# Fitting a helical minibinder to a DUF4279 protein

The starting design is a 71-residue helical minibinder that has no reliably modelled position on its target, a DUF4279 domain-containing protein from Burkholderiales. All structures and outcomes here are computed predictions, not experimental results.

Target sequence: MESNNPPNFITLDVEIVSDEDLTLLANYFEKSAFVLGNQQVGDLYYLSLEPGWSDEEKTPESCARFFVEAIATLPRELKELWDRAKSRTFDFGFESGNVQPYYRGEISQQTLVKVVAVGASVTITIYQLSSPEEGSA

Starting design: NEEQLREALERQKKKLGYEAKFMPPEEIDIQIELLRQQYEQIKADPNISPELKAELLAIIEEMIEELERHR

Structure prediction before any mutation:
Amino acid sequence: MESNNPPNFITLDVEIVSDEDLTLLANYFEKSAFVLGNQQVGDLYYLSLEPGWSDEEKTPESCARFFVEAIATLPRELKELWDRAKSRTFDFGFESGNVQPYYRGEISQQTLVKVVAVGASVTITIYQLSSPEEGSA
Amino acid sequence: NEEQLREALERQKKKLGYEAKFMPPEEIDIQIELLRQQYEQIKADPNISPELKAELLAIIEEMIEELERHR
Repeated sequence: MESNNPPNFITLDVEIVSDEDLTLLANYFEKSAFVLGNQQVGDLYYLSLEPGWSDEEKTPESCARFFVEAIATLPRELKELWDRAKSRTFDFGFESGNVQPYYRGEISQQTLVKVVAVGASVTITIYQLSSPEEGSA
Repeated sequence: NEEQLREALERQKKKLGYEAKFMPPEEIDIQIELLRQQYEQIKADPNISPELKAELLAIIEEMIEELERHR
């Protein structure tokens, strides 16, 4: 039996890589977001965040808005820690679909300006659905 | 809040299911280490109910197993 799976937005992952411990930043974000990882591997520290609960539907726009506001309002010492990171990435994740020709989502100009203002890059990751028939080699 | 944590881990697992077969071995090792640290953090967290904790740890174990199949 084949399921219909339209193309869809999965979530926004905000990823930070630094040569400094990110625990203070993680502790701040635990109040309003999900901290999926706060770890050290070798000399680098990795922090992974997803948006917290909201009444608003999760879209690329609403997720990006949540984080640019949260980052813009960081206390000064935490904003400095964010700014010193080696990378700061907004990674928007999508599934391709099997029943619709495209996904369309919009991030407003106003929100994009704020993503740039907090010093983050944007990554778009699109996962191709595997058909059971095509999954066998 | 607890339901949102489960949902976040399920999204992480979904993304990992797409990515694992394309990861180079060095990245797989990094991801496994990150997941083991996450496992221990959840296991030690007294604010997570025992029932939810068991579910979350099982999800993380499944992610680690997926990565190990591609190592």

Each variant is made from the best design so far, called the parent sequence, and is compared with it. Mutations are always in the binder and are carried forward only when they improve predicted binding.

## Ala8Lys

With Ala8Lys in place, predicted binding falls. A methyl group on the binder's first helix gives way to a long, positively charged side chain. Neither design has a dependable placement, so no contact explains the loss, and alanine stays.

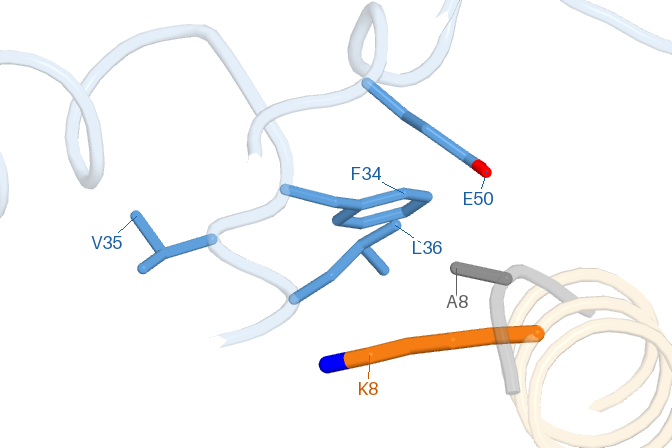
Ala8Lys, with the old side chain in gray, the new one in orange, and target residues Phe34, Val35, Leu36 and Glu50 in blue. Each close-up shows one of several predicted models, with close polar atoms joined by dashes; the discussion ignores those that don't recur across predictions.

## Lys14Glu

Adding Lys14Glu to the binder should leave binding about the same. The mutation reverses a charge on the first helix, but the binder's position is uncertain with either sign. The parent sequence stands.

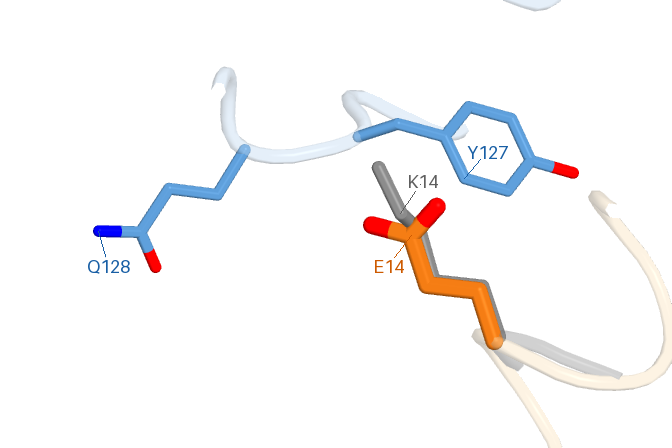
Lys14Glu near target Tyr127 and Gln128, with the parent laid onto the variant's pose.

## Leu5Asn + Leu34Ser

The modelled interaction between the target and the Leu5Asn + Leu34Ser variant is essentially unaffected. Leucines on the first and second helices become polar residues. With no settled interface before or after, the tie says little about what either position could contribute.

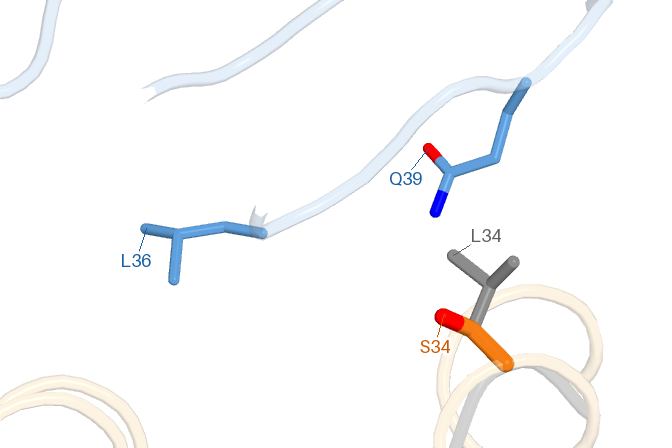
Leu34Ser near target Leu36 and Gln39, with the parent superposed on the variant's pose.

## Arg11Met

The expected effect of Arg11Met on affinity is detrimental. Methionine keeps a flexible chain on the first helix but lacks arginine's charge and hydrogen-bond donors. These may matter, although the complex is too uncertain to identify a partner for them.

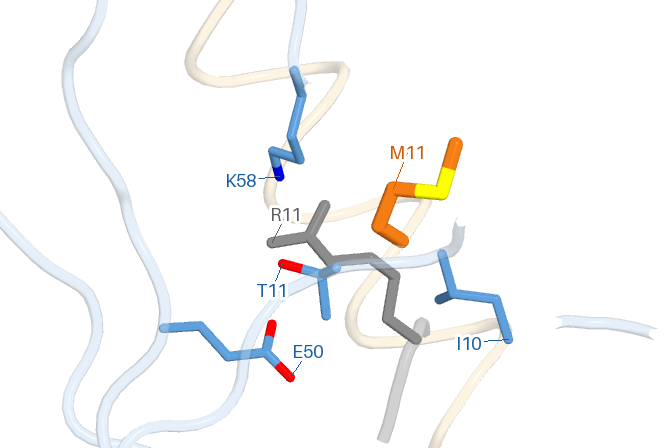
Arg11Met with target Ile10, Thr11, Glu50 and Lys58.

## Gln4Phe + Tyr18Phe + Gln37Asn + Gln38Tyr

Between Gln4Phe + Tyr18Phe + Gln37Asn + Gln38Tyr and the parent sequence, the predicted advantage goes to the parent. The variant adds aromatic rings to the first and second helices, removes a hydroxyl and shortens an amide side chain. Its placement remains unresolved, and no single mutation can be blamed.

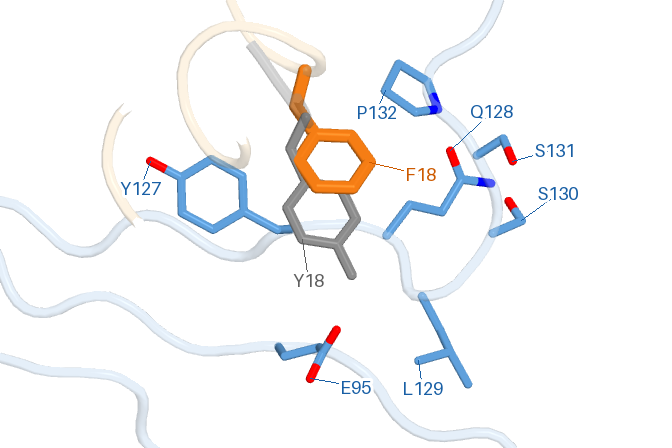
Tyr18Phe with target Glu95 and the stretch from Tyr127 to Pro132.

## Arg11Tyr

With Arg11Tyr in place, computed binding falls. Tyrosine can donate a hydrogen bond but, like methionine, is neutral. The shared result suggests that something in arginine's charge or shape is useful, though there are no trustworthy contacts to confirm it.

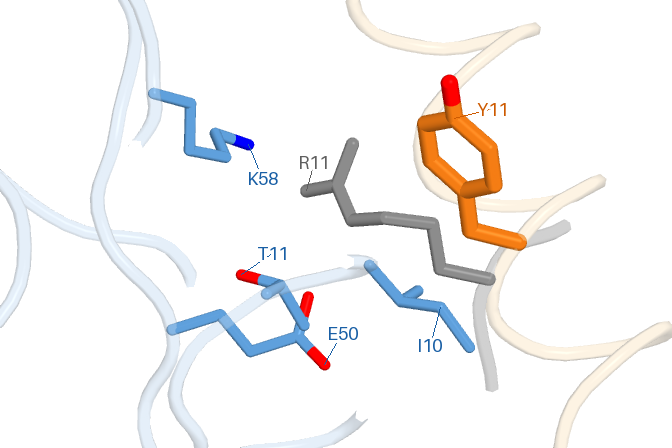
Arg11Tyr with target Ile10, Thr11, Glu50 and Lys58.

## Gln41His

Introducing Gln41His should make little difference to binding. An amide on the second helix becomes an imidazole ring, another polar group able to donate and accept hydrogen bonds. The binder still lacks a defined site, and glutamine is retained.

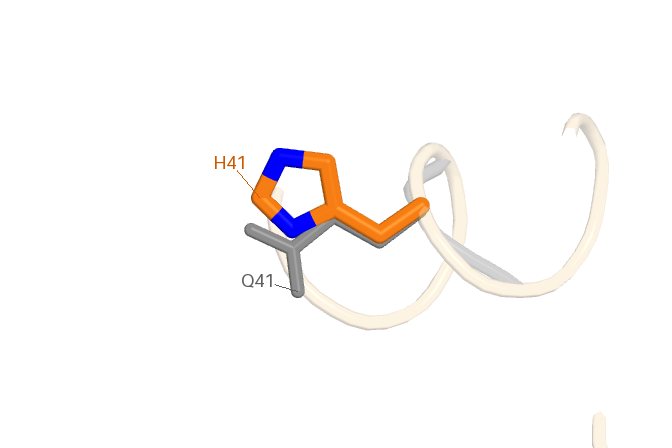
Gln41His, with the parent laid onto the variant's pose and no target residue close enough to be drawn.

## Gln38Phe

The predicted interaction between the target and the Gln38Phe variant is about unchanged. A nonpolar ring at this point on the second helix does not settle the binder on the target. The starting design remains the parent sequence.

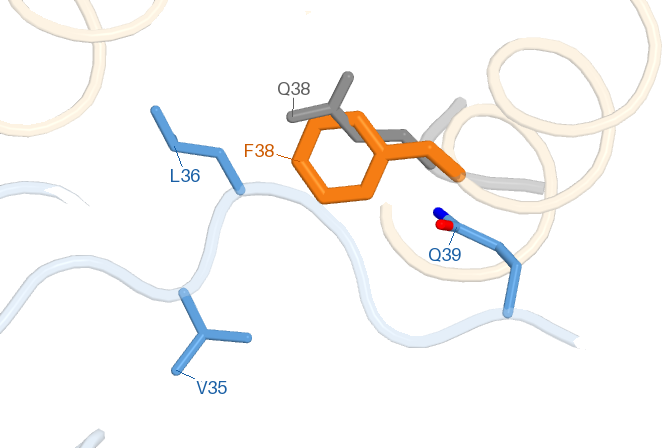
Gln38Phe with target Val35, Leu36 and Gln39.

## Lys15Glu + Glu19Gln + Ile30Val + Glu33Ile

The computed effect of Lys15Glu + Glu19Gln + Ile30Val + Glu33Ile on affinity is unfavorable. The variant reverses a positive charge, neutralizes acidic residues and trims a hydrophobic side chain. The causes cannot be separated, nor is there a reliable complex to consult, and the set is dropped.

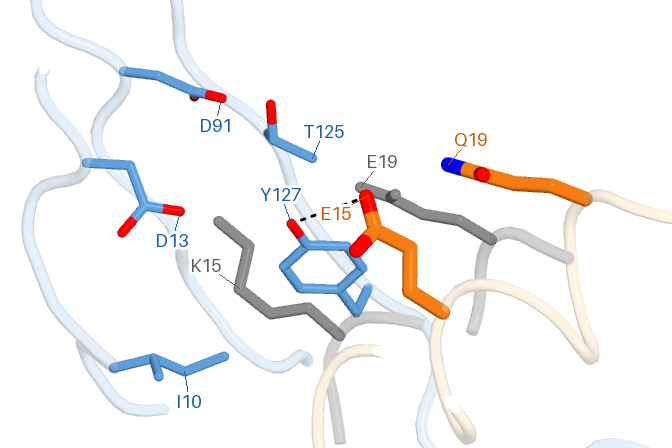
Lys15Glu + Glu19Gln with target Ile10, Asp13, Asp91, Thr125 and Tyr127.

## Lys14Tyr

With Lys14Tyr in place, predicted binding rises. The binder now has a well-defined position, in which Tyr14 rests against target Tyr127 and hydrogen-bonds to the backbone of target Gln128. A rigid ring with a polar tip plausibly fixes the helix in a way that flexible lysine and glutamate do not. This variant becomes the parent sequence.

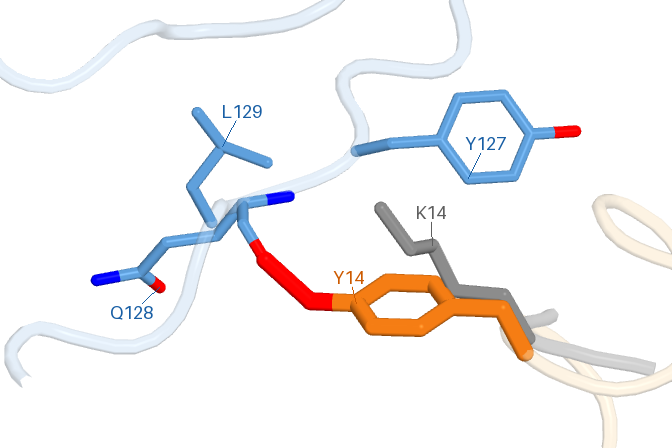
Lys14Tyr near target Tyr127, Gln128 and Leu129, with the earlier binder superposed on the new pose.

## Arg11Lys

Adding Arg11Lys should make binding much weaker. In the parent, Arg11 lies against target Ile10 and Tyr127 and forms a salt bridge with target Glu50. Lysine preserves the charge, yet the placement becomes uncertain. Since methionine and tyrosine also fare worse, the position probably needs arginine's reach and its flat, hydrogen-bonding guanidinium group.

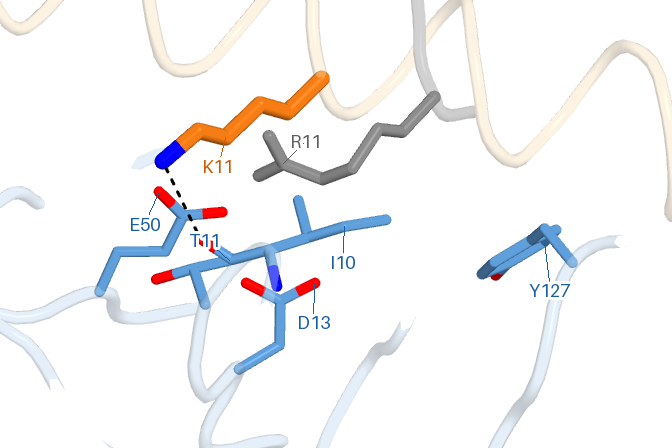
Arg11Lys with target Ile10, Thr11, Asp13, Glu50 and Tyr127.

## Ala8Ser

The modelled interaction between the target and the Ala8Ser variant suffers. The methyl group of Ala8 sits against target Leu36, whereas the serine variant has no dependable position. A hydroxyl is costly to bury without a partner, and together with the lysine result this suggests a close, nonpolar fit. Alanine is kept.

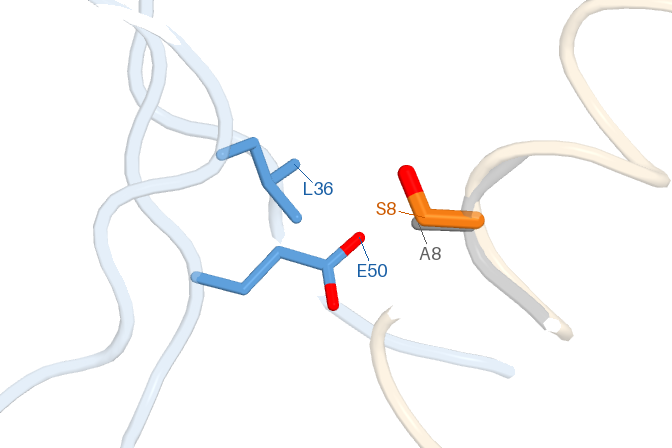
Ala8Ser with target Leu36 and Glu50.

## Tyr14Phe

The expected effect of Tyr14Phe on affinity is strongly detrimental. Phenylalanine retains the ring that meets target Tyr127, but has no hydroxyl to offer the backbone of target Gln128, and the defined placement disappears. Because only that hydroxyl differs, its hydrogen bonding is the likely anchor in this parent.

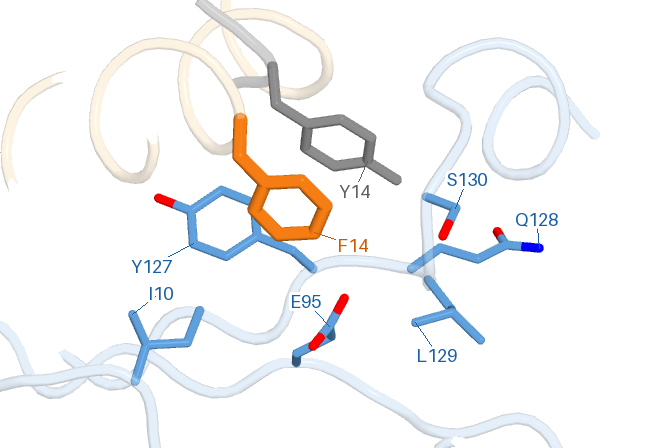
Tyr14Phe with target Ile10, Glu95 and Tyr127 through Ser130.

## Leu34Met + Gln38Arg

Comparing Leu34Met + Gln38Arg with the parent sequence, predicted binding favors the parent. There, Leu34 nestles against target Gln39, Val41 and Tyr46, and its backbone hydrogen-bonds to that same glutamine. Binder Gln38 only grazes target Leu36 and Gln39. The variant cannot be placed reliably, so contacts do not reveal which mutation is responsible, and the pair is set aside.

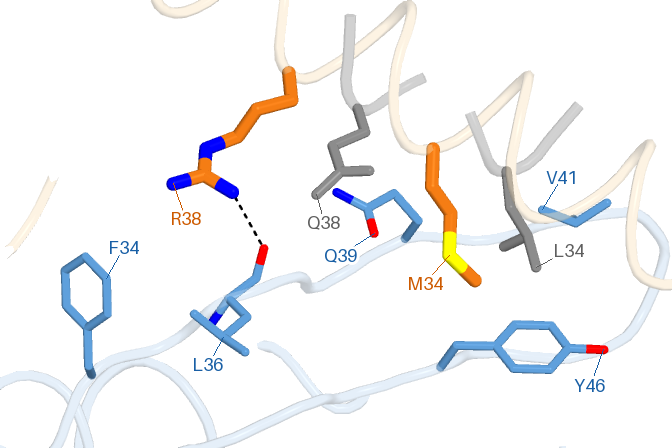
Leu34Met + Gln38Arg with target Phe34, Leu36, Gln39, Val41 and Tyr46.

## Leu9Tyr + Tyr18Lys + Gln38Arg + Ile42Val

With Leu9Tyr + Tyr18Lys + Gln38Arg + Ile42Val in place, predicted binding rises sharply. Tyr9 reaches target Leu36, where Leu9 has no lasting contact. Tyr18 merely brushes target Ser130, but Lys18 hydrogen-bonds to it and to the backbone of target Gln128 while lying along target Tyr127. Arg38 turns a glancing contact with target Leu36 into packing and a hydrogen bond to its backbone. Neither Ile42 nor Val42 steadily touches the target.

Other binder residues adjust. Gln4 gains contact with target Trp53 and loses its hydrogen bond to the backbone of target Pro51. Arg11 trades contact with target Tyr127 for Thr11, Gln12 meets target Leu36, and Tyr14 gives up its bond to the Gln128 backbone.

Fuller coverage of target Leu36 and a new hold on the Gln128 loop could explain the gain, but no mutation can be credited alone. All four are carried forward.

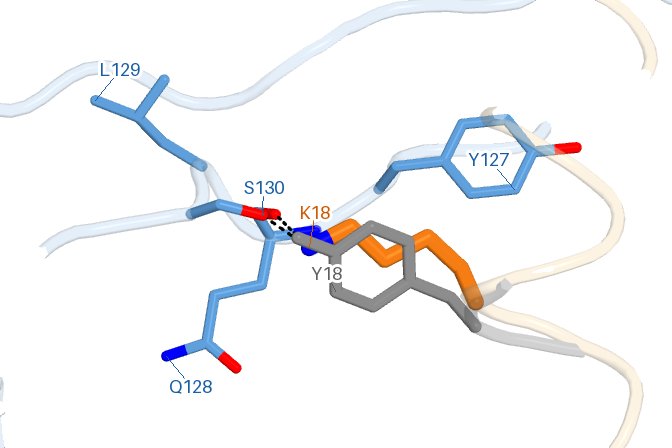
Tyr18Lys near target Tyr127, Gln128, Leu129 and Ser130, with the earlier binder laid onto the new pose.

## Leu34Met

Adding Leu34Met to this parent should make binding tighter. Like leucine, methionine contacts target Gln39, Val41 and Tyr46 and bonds to Gln39 through its backbone. The contacts therefore do not explain the gain, though an unbranched chain may fit this arrangement more easily.

The mutation is kept. Met34 and Arg38, unfavorable as a pair in an earlier parent, now coexist, which suggests that their value depends on the surrounding sequence.

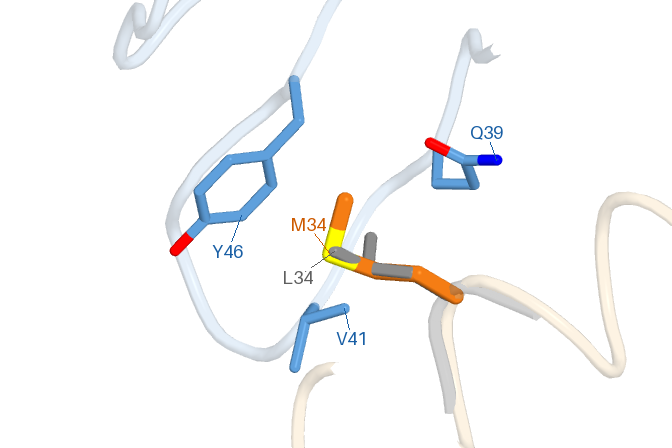
Leu34Met with target Gln39, Val41 and Tyr46.

## Met34Ser

The computed interaction between the target and the Met34Ser variant suffers greatly. Serine still touches target Gln39 but loses the backbone hydrogen bond and the packing against target Val41 and Tyr46. On the first helix, Gln12 loses its hydrogen bonds to target Asp13 and Glu50. New contact between Ala8 and target Phe34, and a salt bridge from Lys15 to target Glu50, do not compensate.

Serine is probably too short and polar to cover this patch, and methionine stays. The earlier tie involving Ser34 may reflect a starting design with no settled interface to lose.

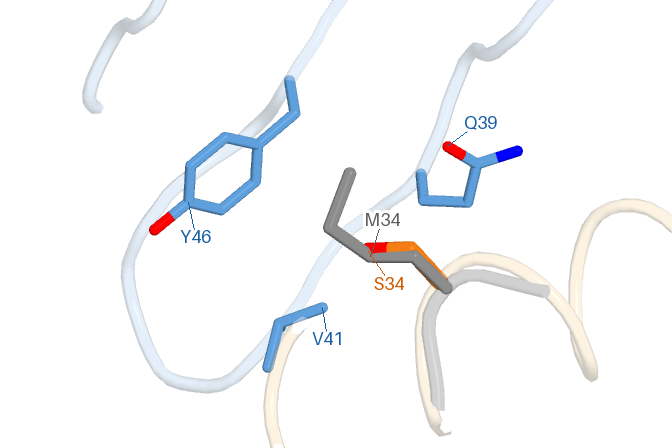
Met34Ser with target Gln39, Val41 and Tyr46.

## Gln4Leu + Ile30Leu

Between Gln4Leu + Ile30Leu and the parent sequence, the predicted advantage goes to the variant. Leu4 keeps glutamine's contact with target Phe34 and Trp53 but forfeits the hydrogen bond to the Trp53 backbone. Ile30 touches only target Val41, while Leu30 also reaches Tyr46. Meanwhile, binder Met34 loses contact with target Val41, and Lys15 gains a salt bridge with target Glu50.

Better nonpolar matching to the aromatic residues may outweigh the lost hydrogen bond, although neither mutation is tested alone. Both are retained.

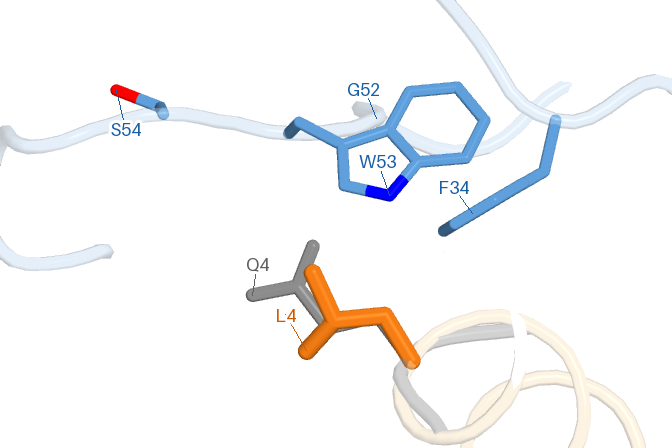
Gln4Leu with target Phe34, Gly52, Trp53 and Ser54.

## The resulting design

The best design overall carries Gln4Leu + Leu9Tyr + Lys14Tyr + Tyr18Lys + Ile30Leu + Leu34Met + Gln38Arg + Ile42Val. It is predicted to bind far better than the starting design, through a confidently modelled interface.

Final design: NEELLREAYERQKYKLGKEAKFMPPEEIDLQIEMLRQRYEQVKADPNISPELKAELLAIIEEMIEELERHR

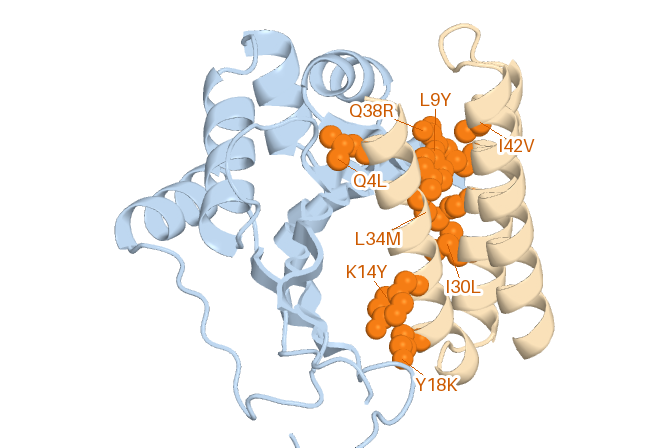
The whole final complex, with the target in pale blue, the binder in pale orange, and side chains that differ from the start as orange spheres.

## What the target asks of a binder

The predictions favor a first helix that begins with nonpolar contacts. Leu4 and Leu5 cover target Phe34, with Leu4 also meeting Trp53, while a small Ala8 and an aromatic Tyr9 cover target Leu36. The middle of the helix answers an acidic patch: Arg11 pairs with target Glu50, and Gln12 and Lys15 engage target Asp13 and Glu50.

Farther along, the favored side chains combine packing with hydrogen bonding. In the final complex, Tyr14 rests on target Ile10 and bonds to Glu95. Lys18 and Glu19 lie against target Tyr127, with the lysine also holding the target loop at Gln128 and Ser130.

On the second helix, the models prefer sizeable hydrophobic residues at positions 30 and 34, over target Gln39, Val41 and Tyr46. Long polar side chains then address the target's backbone: Gln37 at target Gln40, Arg38 at target Val35 and Leu36, and Gln41 at target Asn38.

Single mutations give the firmest evidence for binder positions 8, 11, 14 and 34, while the other preferences rest on contacts and grouped changes. The predictions argue against serine or lysine at position 8, replacing Arg11 even with lysine, removing the Tyr14 hydroxyl, and shrinking Met34 to serine. They also favor revisiting a rejected mutation once the interface around it has changed.